Side-chain replacements in a minibinder against a ParB/Sulfiredoxin domain protein

The target was a ParB/Sulfiredoxin domain-containing protein from Pseudomonadota, and the chain used here may represent a single domain of it.

Target sequence: MLCALPVHFVRSDAILPNECHYPEHAASLAETLRREQLWRIPIVLECNSLAVMDGHHRLQAALQLKLAYVPCLLLGYGDVEVIATREGYLVTPQEIVRRARAQDLYPPKTTRHRFPSALPTCNVSVCLL

The binder was a 63-residue miniprotein with this starting sequence: PTLEEARRLFERLMASAGIDPTGLPLPDMVRVGRAMVREYGREIPEARSIFAALEEVHAREAQ

This is the structural model for those sequences.
């Protein structure tokens, strides 16, 4: 169960996006985080590369708020399924990591990850970040 | 206290909140510890003594 995994504080500038984001959505999340002062859902990262599996917009919100750290779960692709949601793109764990490292980003809404259970809430106070 | 002792205390504090602070450098442990005292100092009285230990080690290493 994902809820048994520890939450890690990962440097926001070490996290590697691999998909472009919608700026207005990220800004809306940033405002919600600022108002509520609570980070509810950890970002999910590939454990070796720190490539984002889930949470591209939350990452951008953290950068907009100038947070030094982000609460994260670190996973391997062994139990995670990923599929393409946009025609014409190769979506595999290897290609995601390659794009993350090269900063060769997919367009928005290209990938969808399916995890073995629901993502846990962590409810981390933003003042810790 | 030694750096190792202060780190172990901080790690126990953070583990009680479900957080693994592995890899945080000392200045960030001080920052997080200060925030813990501010936000939870009444609920977690040991947070204050752990933060004091972190501050002492940090000040010592800055010399």
């Amino acid at each position: 169960m994902l809820c048994a995994l520890p939450v890690h504080f990962v440097r926001s500038d070490a996290i590697l996006p691999n998909e472009c984001h919608y700026p207005e959505h990220a800004a809306s999340l940033a405002e919600t985080l600022r108002r509520e002062q609570l980070w509810r859902i950890p970002i999910v990262l590939e454990c070796n590369s720190l490539a984002v599996m889930d949470g591209h917009h939350r990452l951008q919100a953290a950068l907009q708020l100038k947070l030094a750290y982000v609460p994260c779960l670190l996973l391997g692709y062994g139990d995670v399924e990923v599929i393409a949601t946009r025609e014409g793109y190769l979506v595999t764990p290897q290609e995601i990591v390659r794009r993350a490292r090269a900063q060769d980003l997919y367009p928005p809404k290209t990938t969808r990850h399916r995890f073995p259970s629901a993502l846990p809430t962590c409810n981390v106070s933003v003042c810790l970040l | 206290p030694t750096l190792e002792e202060a780190r172990r205390l901080f790690e126990r504090l953070m583990a009680s909140a479900g957080i693994d602070p592995t890899g945080l450098p000392l200045p960030d442990m001080v920052r997080v510890g200060r925030a813990m005292v501010r936000e939870y100092g009444r609920e977690i009285p040991e947070a204050r003594s752990i933060f004091a230990a972190l501050e002492e080690v940090h000040a010592r290493e800055a010399q």

The site drew on separate stretches of the target chain. Near the amino terminus, loop residues Pro6 and Val7 led into a strand carrying His8, Phe9 and Arg11. The middle of the chain supplied Ala68 and the strand residue Tyr69. Near the carboxyl terminus lay Asn123, Ser125 and Leu129 in loops, and Cys127 and Leu128 in a helix.

The starting binder met this surface with a loop and its second helix. In the loop, Gly18 and Asp20 made backbone hydrogen bonds with target Val7, while Ile19, Asp20 and Leu24 rested against target Phe9, His8 and Tyr69, respectively. In the helix, Asp28 touched and hydrogen-bonded to target Tyr69, Ala35 and Glu39 lay against target Cys127, and Met36 met target Leu128.

All structures and effects on binding described here were computed predictions, and none was measured. Each mutant was made from the running best, initially the starting design, and compared with it.

The first mutant changed binder aspartate 20 to tyrosine and leucine 24 to glutamine, and it was disfavored by the calculation. Asp20 had lain beside target Val7 and His8, and Leu24 against target Tyr69, but the mutant could not be placed reliably on the target. A polar amide may have been a poor substitute for leucine beside an aromatic ring, although the paired replacements left the cause open.

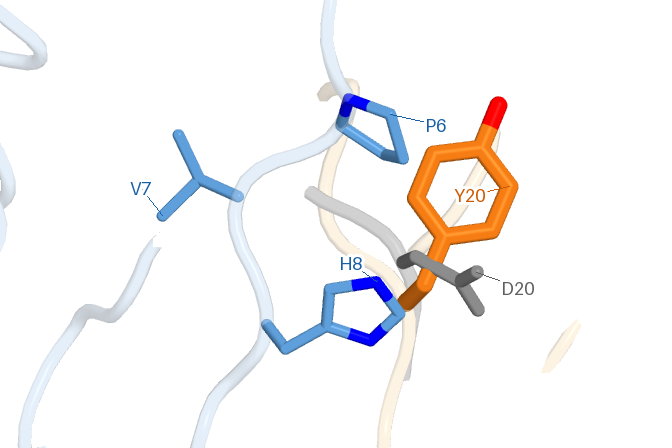
Binder aspartate 20 to tyrosine near target Pro6, Val7 and His8, with the old side chain in gray, the new one in orange and target residues in blue. In every panel, a dashed line is a polar contact in that particular model; the text goes by what most predictions agree on, which may be fewer bonds.

Changing binder leucine 24 to methionine was favored by the calculation. Leucine had contacted target Tyr69, whereas methionine reached both Tyr69 and Phe9. Binder Asp20 also gained a hydrogen bond to target His8. Methionine is unbranched and flexible, and its sulfur interacts well with aromatic rings, which probably helped it fit these neighbors. This mutant became the running best.

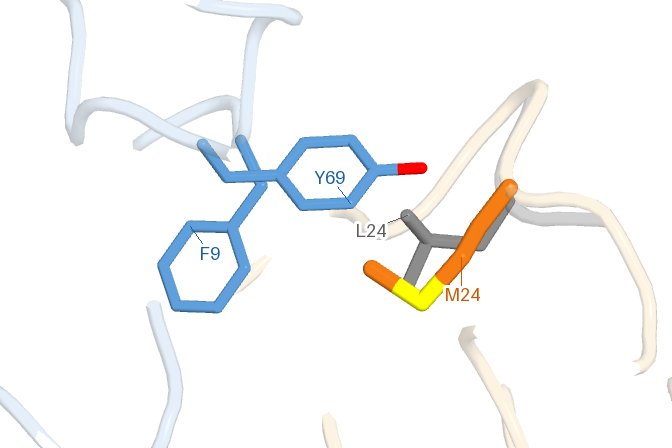
Binder leucine 24 to methionine, with target Phe9 and Tyr69.

Binder isoleucine 19 to valine, together with arginine 38 to lysine, was disfavored. Ile19 in the loop had rested against target Phe9, while Arg38 in the second helix had only grazed target Cys127. The prediction gave no dependable arrangement for the mutant. Valine is one carbon smaller than isoleucine and may have covered the ring less well, but its effect could not be separated from that of the lysine.

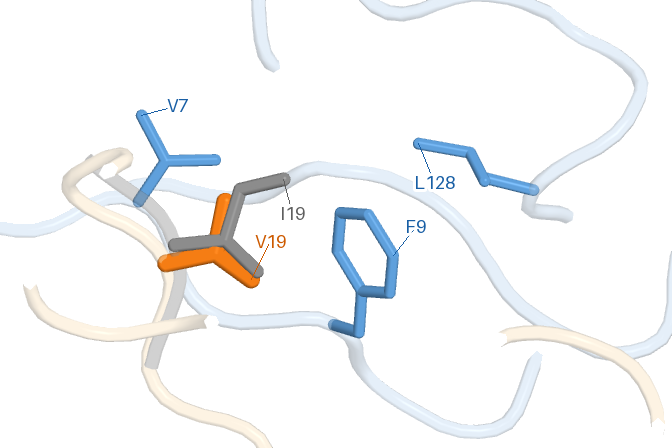
Binder isoleucine 19 to valine, with target Val7, Phe9 and Leu128.

In the binder's third helix, serine 49 to alanine and histidine 58 to glutamine left the calculation about where it was. Neither position had a lasting contact with the target before or after. The hydrogen bond from binder Asp20 to target His8 disappeared without evident cost, suggesting that it had contributed little. Neither replacement was kept.

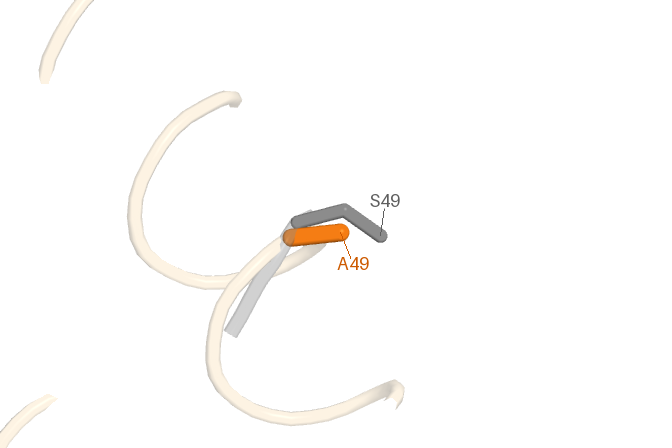
Binder serine 49 to alanine, with no target residue near enough to draw.

Binder arginine 31 to methionine and valine 32 to phenylalanine, both in the second helix, were strongly disfavored as a pair. Arg31 had brushed target Ala68, Tyr69 and the stretch from Cys127 to Leu129, and Val32 had sat against target Leu128. The mutant's placement was too uncertain to assign new contacts. The large ring may have crowded the interface, the loss of arginine may have mattered, or both.

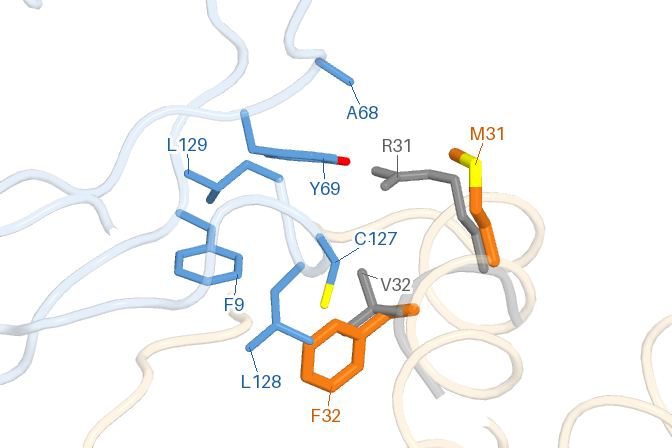
Binder arginine 31 to methionine and valine 32 to phenylalanine, overlaid on the earlier design's pose, with target Phe9, Ala68, Tyr69, Cys127, Leu128 and Leu129.

The single loop replacement of binder aspartate 20 to valine was strongly favored by the calculation. In the running best, Asp20 had made backbone hydrogen bonds with target Val7 and Phe9, and had touched and hydrogen-bonded to target His8. Valine preserved the backbone pairing and the contact with His8, gave up the hydrogen bond to that histidine, and added contact with target Pro6.

A nonpolar side chain probably suited the proline ring better than a carboxylate, which is costly to remove from water. Valine also readily adopts the extended backbone used in strand pairing. The new running best carried Val20 and Met24.

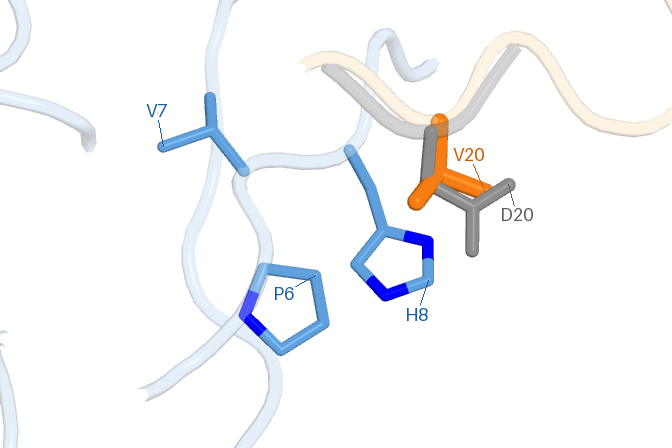
Binder aspartate 20 to valine, with target Pro6, Val7 and His8.

Binder isoleucine 19 to leucine was neither favored nor disfavored. Leucine retained the contact with target Phe9 and also reached target Val7. Elsewhere, binder Thr22 gained hydrogen bonding to the backbone of target Phe9, while binder Asp28 lost a salt bridge that it made with target Arg11 in the running best. The gains and the loss may have offset each other, and Ile19 stayed.

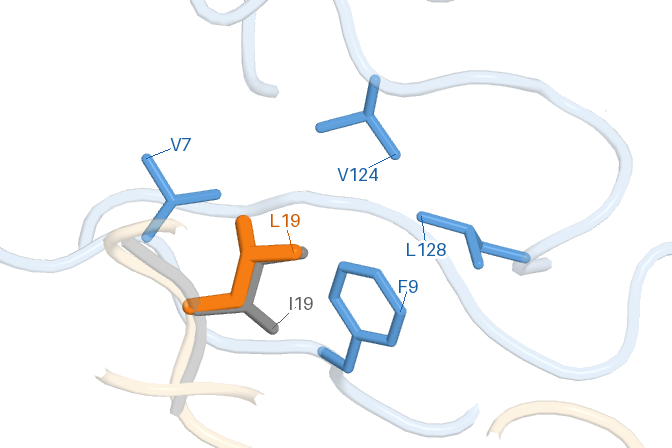
Binder isoleucine 19 to leucine, with target Val7, Phe9, Val124 and Leu128.

When binder arginine 31 was changed to threonine, the calculation strongly disfavored the mutant. Arginine's glancing contacts with target Ala68, Tyr69, Cys127, Leu128 and Leu129 gave way to no persistent contact at all. Such light contacts hardly explained so large a penalty. Arginine's reach or positive charge may have been useful near the end of the target chain, and threonine is also less suited to a helix.

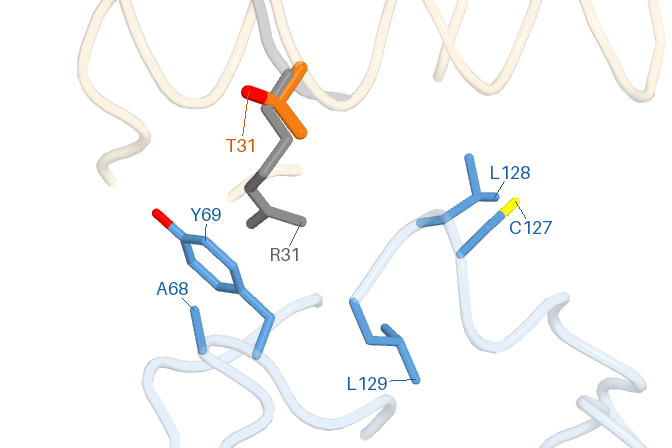
Binder arginine 31 to threonine, with target Ala68, Tyr69, Cys127, Leu128 and Leu129.

A mutant combining binder proline 1 to methionine with valine 20 to asparagine was strongly disfavored. Position 1 made no regular contact with the target in either form. Asn20 touched and hydrogen-bonded to target His8 and kept the backbone bond with target Val7, but it lost the contact with Pro6 and the backbone bond with Phe9. Position 20 was therefore the likelier cause, with a polar contact apparently failing to repay the lost packing and pairing.

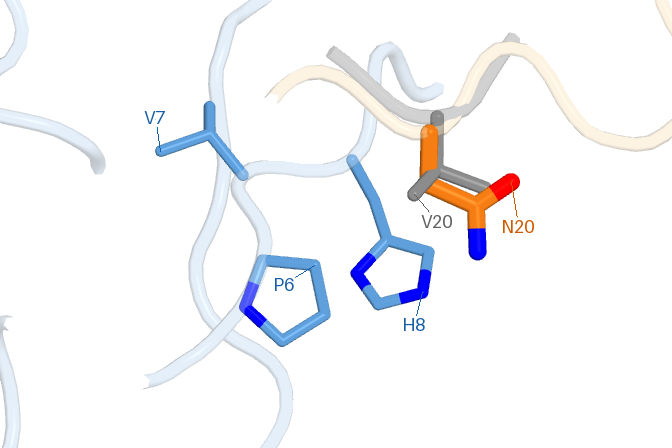
Binder valine 20 to asparagine, with target Pro6, Val7 and His8.

Binder alanine 52 to glutamate made little difference to the calculation. This third-helix position did not engage the target with either side chain, so the added charge presumably remained in water. The running best kept its alanine.

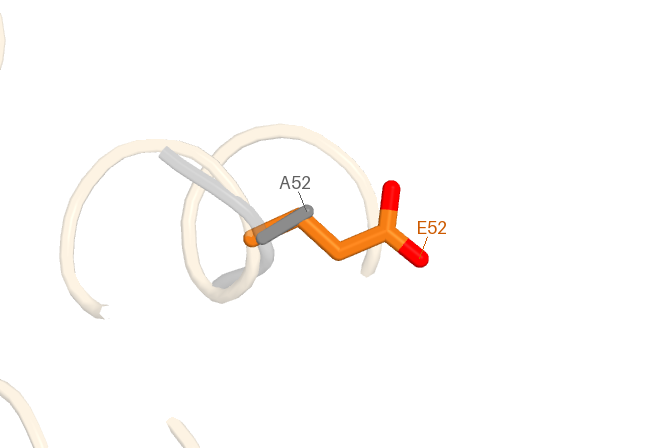
Binder alanine 52 to glutamate, with no target residue within drawing range.

For binder valine 32 to isoleucine, the calculation showed no clear preference. Valine had contacted target Leu128 from the second helix, and isoleucine reached target Tyr69 as well. There seemed to be room for an extra carbon, but the added contact brought no predicted benefit, and the replacement was not carried forward.

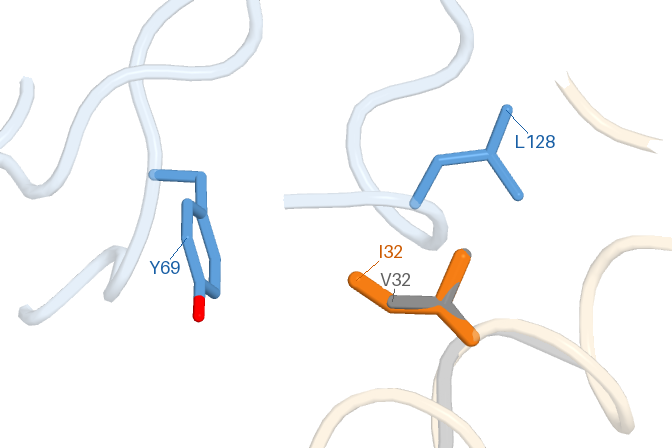
Binder valine 32 to isoleucine, with target Tyr69 and Leu128.

Returning binder methionine 24 to leucine while changing glutamate 39 to histidine was strongly disfavored. Met24 had spanned target Phe9 and Tyr69, and Glu39 in the second helix had lain against target Cys127. No trustworthy model of the new complex emerged. The earlier preference for methionine over leucine suggested that position 24 explained some of the loss, but the histidine's share remained unknown.

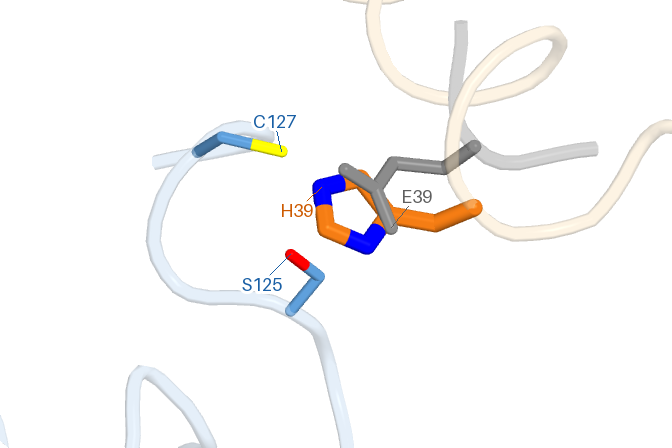
Binder glutamate 39 to histidine, with target Ser125 and Cys127.

On its own, binder proline 1 to methionine was essentially neutral in the calculation. Neither residue at the start of the chain held any contact with the target, and proline was retained. This result strengthened the inference that asparagine at position 20 had caused the penalty when the two replacements were combined.

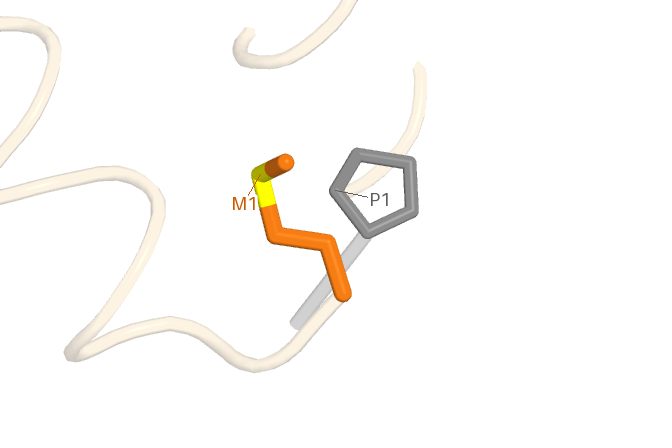
Binder proline 1 to methionine, with no target residue close enough to show.

Binder aspartate 28 to valine was strongly disfavored by the calculation. From the second helix, Asp28 had formed a salt bridge with target Arg11 and had both touched and hydrogen-bonded to target Tyr69. The mutant had no reliably predicted position on the target. A valine side chain can make neither polar interaction, which probably explained the loss. The same exchange had been strongly favored at binder position 20, so its value depended on the surroundings.

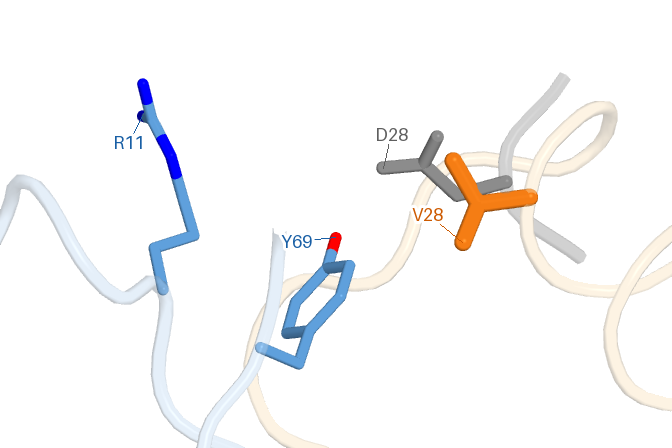
Binder aspartate 28 to valine, with target Arg11 and Tyr69.

Two replacements in binder loops, proline 21 to threonine and isoleucine 44 to tyrosine, were together favored by the calculation. Pro21 had made no lasting contact, whereas Thr21 lay against target Phe9. Position 44 had no stable partner on the target before or after. Elsewhere, binder Tyr40 gained contacts with target Ser125 and Leu128, and binder Met14 lost its contact with target Phe9.

Removing proline may have let the loop settle differently, and Tyr44 may have influenced nearby Tyr40, but neither replacement was tested alone. Both joined Val20 and Met24 in the running best.

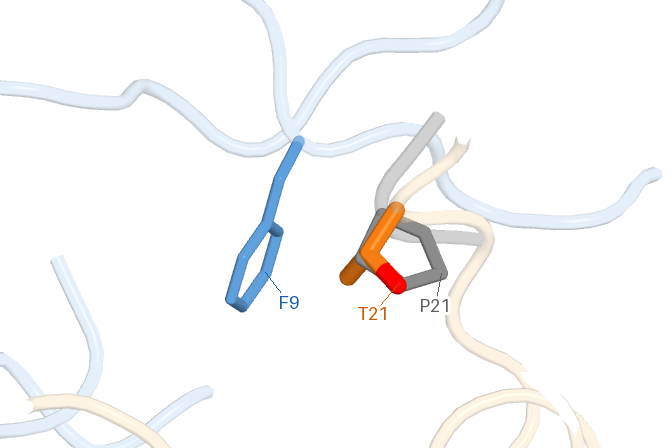
Binder proline 21 to threonine, with target Phe9.

Binder methionine 24 to tyrosine, paired with alanine 35 to methionine, was strongly disfavored. Tyr24 kept the contact with target Tyr69 but lost that with target Phe9, while position 35 in the second helix touched target Cys127 in both forms. Like leucine, tyrosine may have been unable to fit against both rings. The larger side chain at position 35 could also have been awkward where alanine had sufficed.

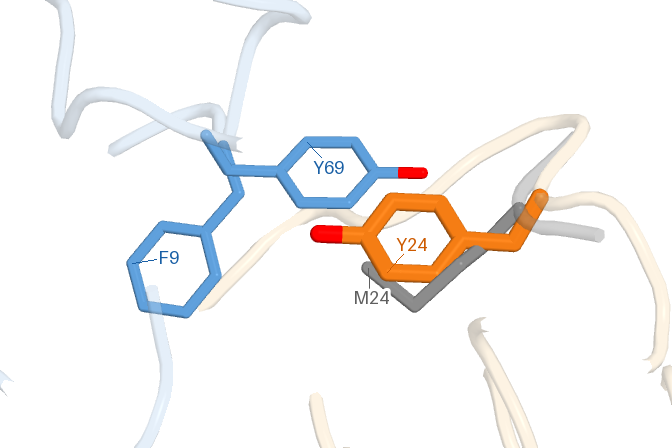
Binder methionine 24 to tyrosine, with target Phe9 and Tyr69.

Binder serine 49 to alanine, this time alone, was neither favored nor disfavored. The position again had no consistent contact with the target, in keeping with the other third-helix mutants. Serine remained in the running best.

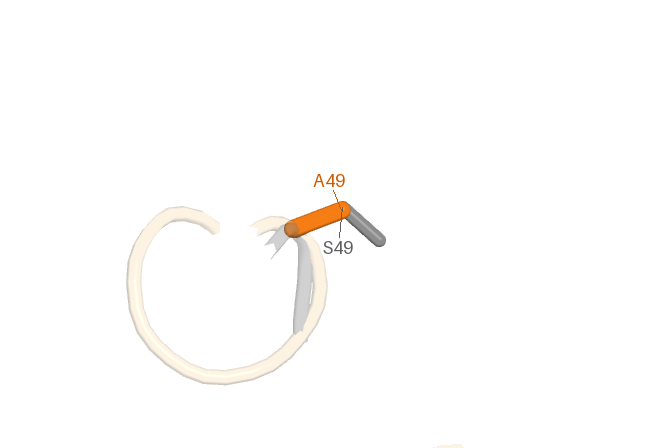
Binder serine 49 to alanine as a single replacement, with no target residue near enough to draw.

With binder valine 20 changed to tyrosine, the calculation came out about even. Tyrosine reproduced valine's contacts with target Pro6 and His8 and its backbone bonds with target Val7 and Phe9. Binder Ala17 gained a backbone hydrogen bond with target Cys3, and binder Tyr40 bonded to the backbone of target Ser125, with no net predicted advantage. Val20 was kept.

Since two such different shapes served equally well, covering Pro6 while preserving the backbone pairing seemed to matter more than size. The result also pointed toward glutamine 24 as the liability in the first mutant, although the surrounding sequence had since changed.

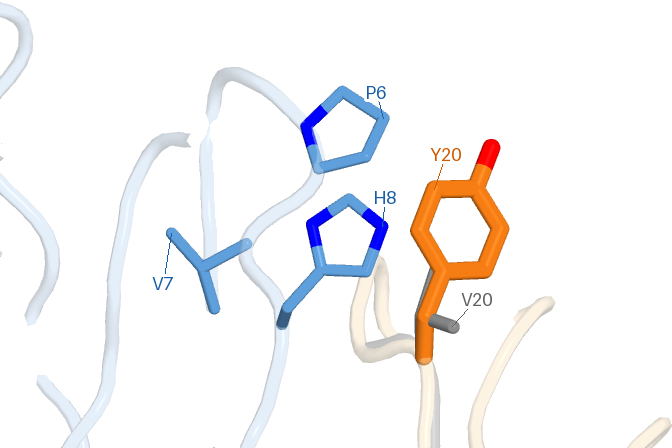
Binder valine 20 to tyrosine, with target Pro6, Val7 and His8.

Binder valine 32 to isoleucine, repeated with Thr21 and Tyr44 present, again left the calculation essentially unchanged. Isoleucine now touched target Phe9 and Tyr69 in addition to valine's partner, Leu128. As before, wider contact did not translate into better predicted binding, and valine stayed.

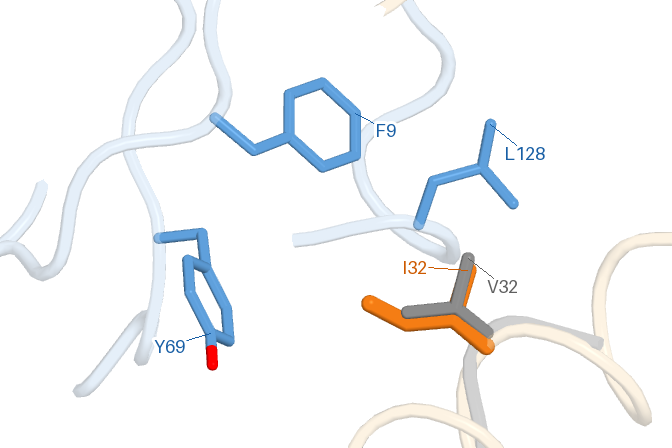
Binder valine 32 to isoleucine, with target Phe9, Tyr69 and Leu128.

The best design of the series differed from the start by aspartate 20 to valine, proline 21 to threonine, leucine 24 to methionine and isoleucine 44 to tyrosine. It was strongly favored over the starting design by the calculation, and its interface was predicted with confidence.

Final sequence: PTLEEARRLFERLMASAGIVTTGMPLPDMVRVGRAMVREYGREYPEARSIFAALEEVHAREAQ

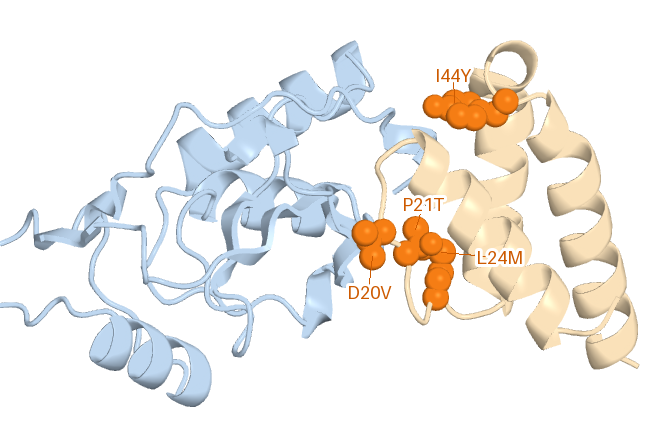
The whole final complex, with the target in pale blue, the binder in pale orange and the side chains that differ from the start as orange spheres.

Against this target, the predictions favored a binder loop that paired its backbone with target Val7 and Phe9, through positions 18 and 20, and covered the neighboring rings with largely nonpolar side chains. Position 20 did best with valine or tyrosine against target Pro6 and His8, and position 19 accepted isoleucine or leucine against target Phe9. Position 24 did best with methionine, which reached both Phe9 and Tyr69 of the target. Binder Thr21 and Tyr44 were supported only as a pair.

In the binder's second helix, the predictions favored aspartate at position 28, facing target Arg11 and Tyr69, and arginine at position 31, which hydrogen-bonded to the backbone of target Leu129 in the final model. Valine or isoleucine served at position 32 against target Leu128. Binder Ala35, Met36, Glu39 and Tyr40 completed the surface over target Ser125, Cys127 and Leu128, though none was varied alone. The replacements tried at the binder's first residue and in its third helix mattered little.

The clearest choices to avoid, according to the predictions, were aspartate or asparagine at binder position 20, valine in place of the charged Asp28, and threonine in place of the long Arg31. Valine at 19, glutamine or tyrosine at 24, phenylalanine at 32, methionine at 35, lysine at 38 and histidine at 39 were less certain liabilities, because each appeared only in a disfavored pair.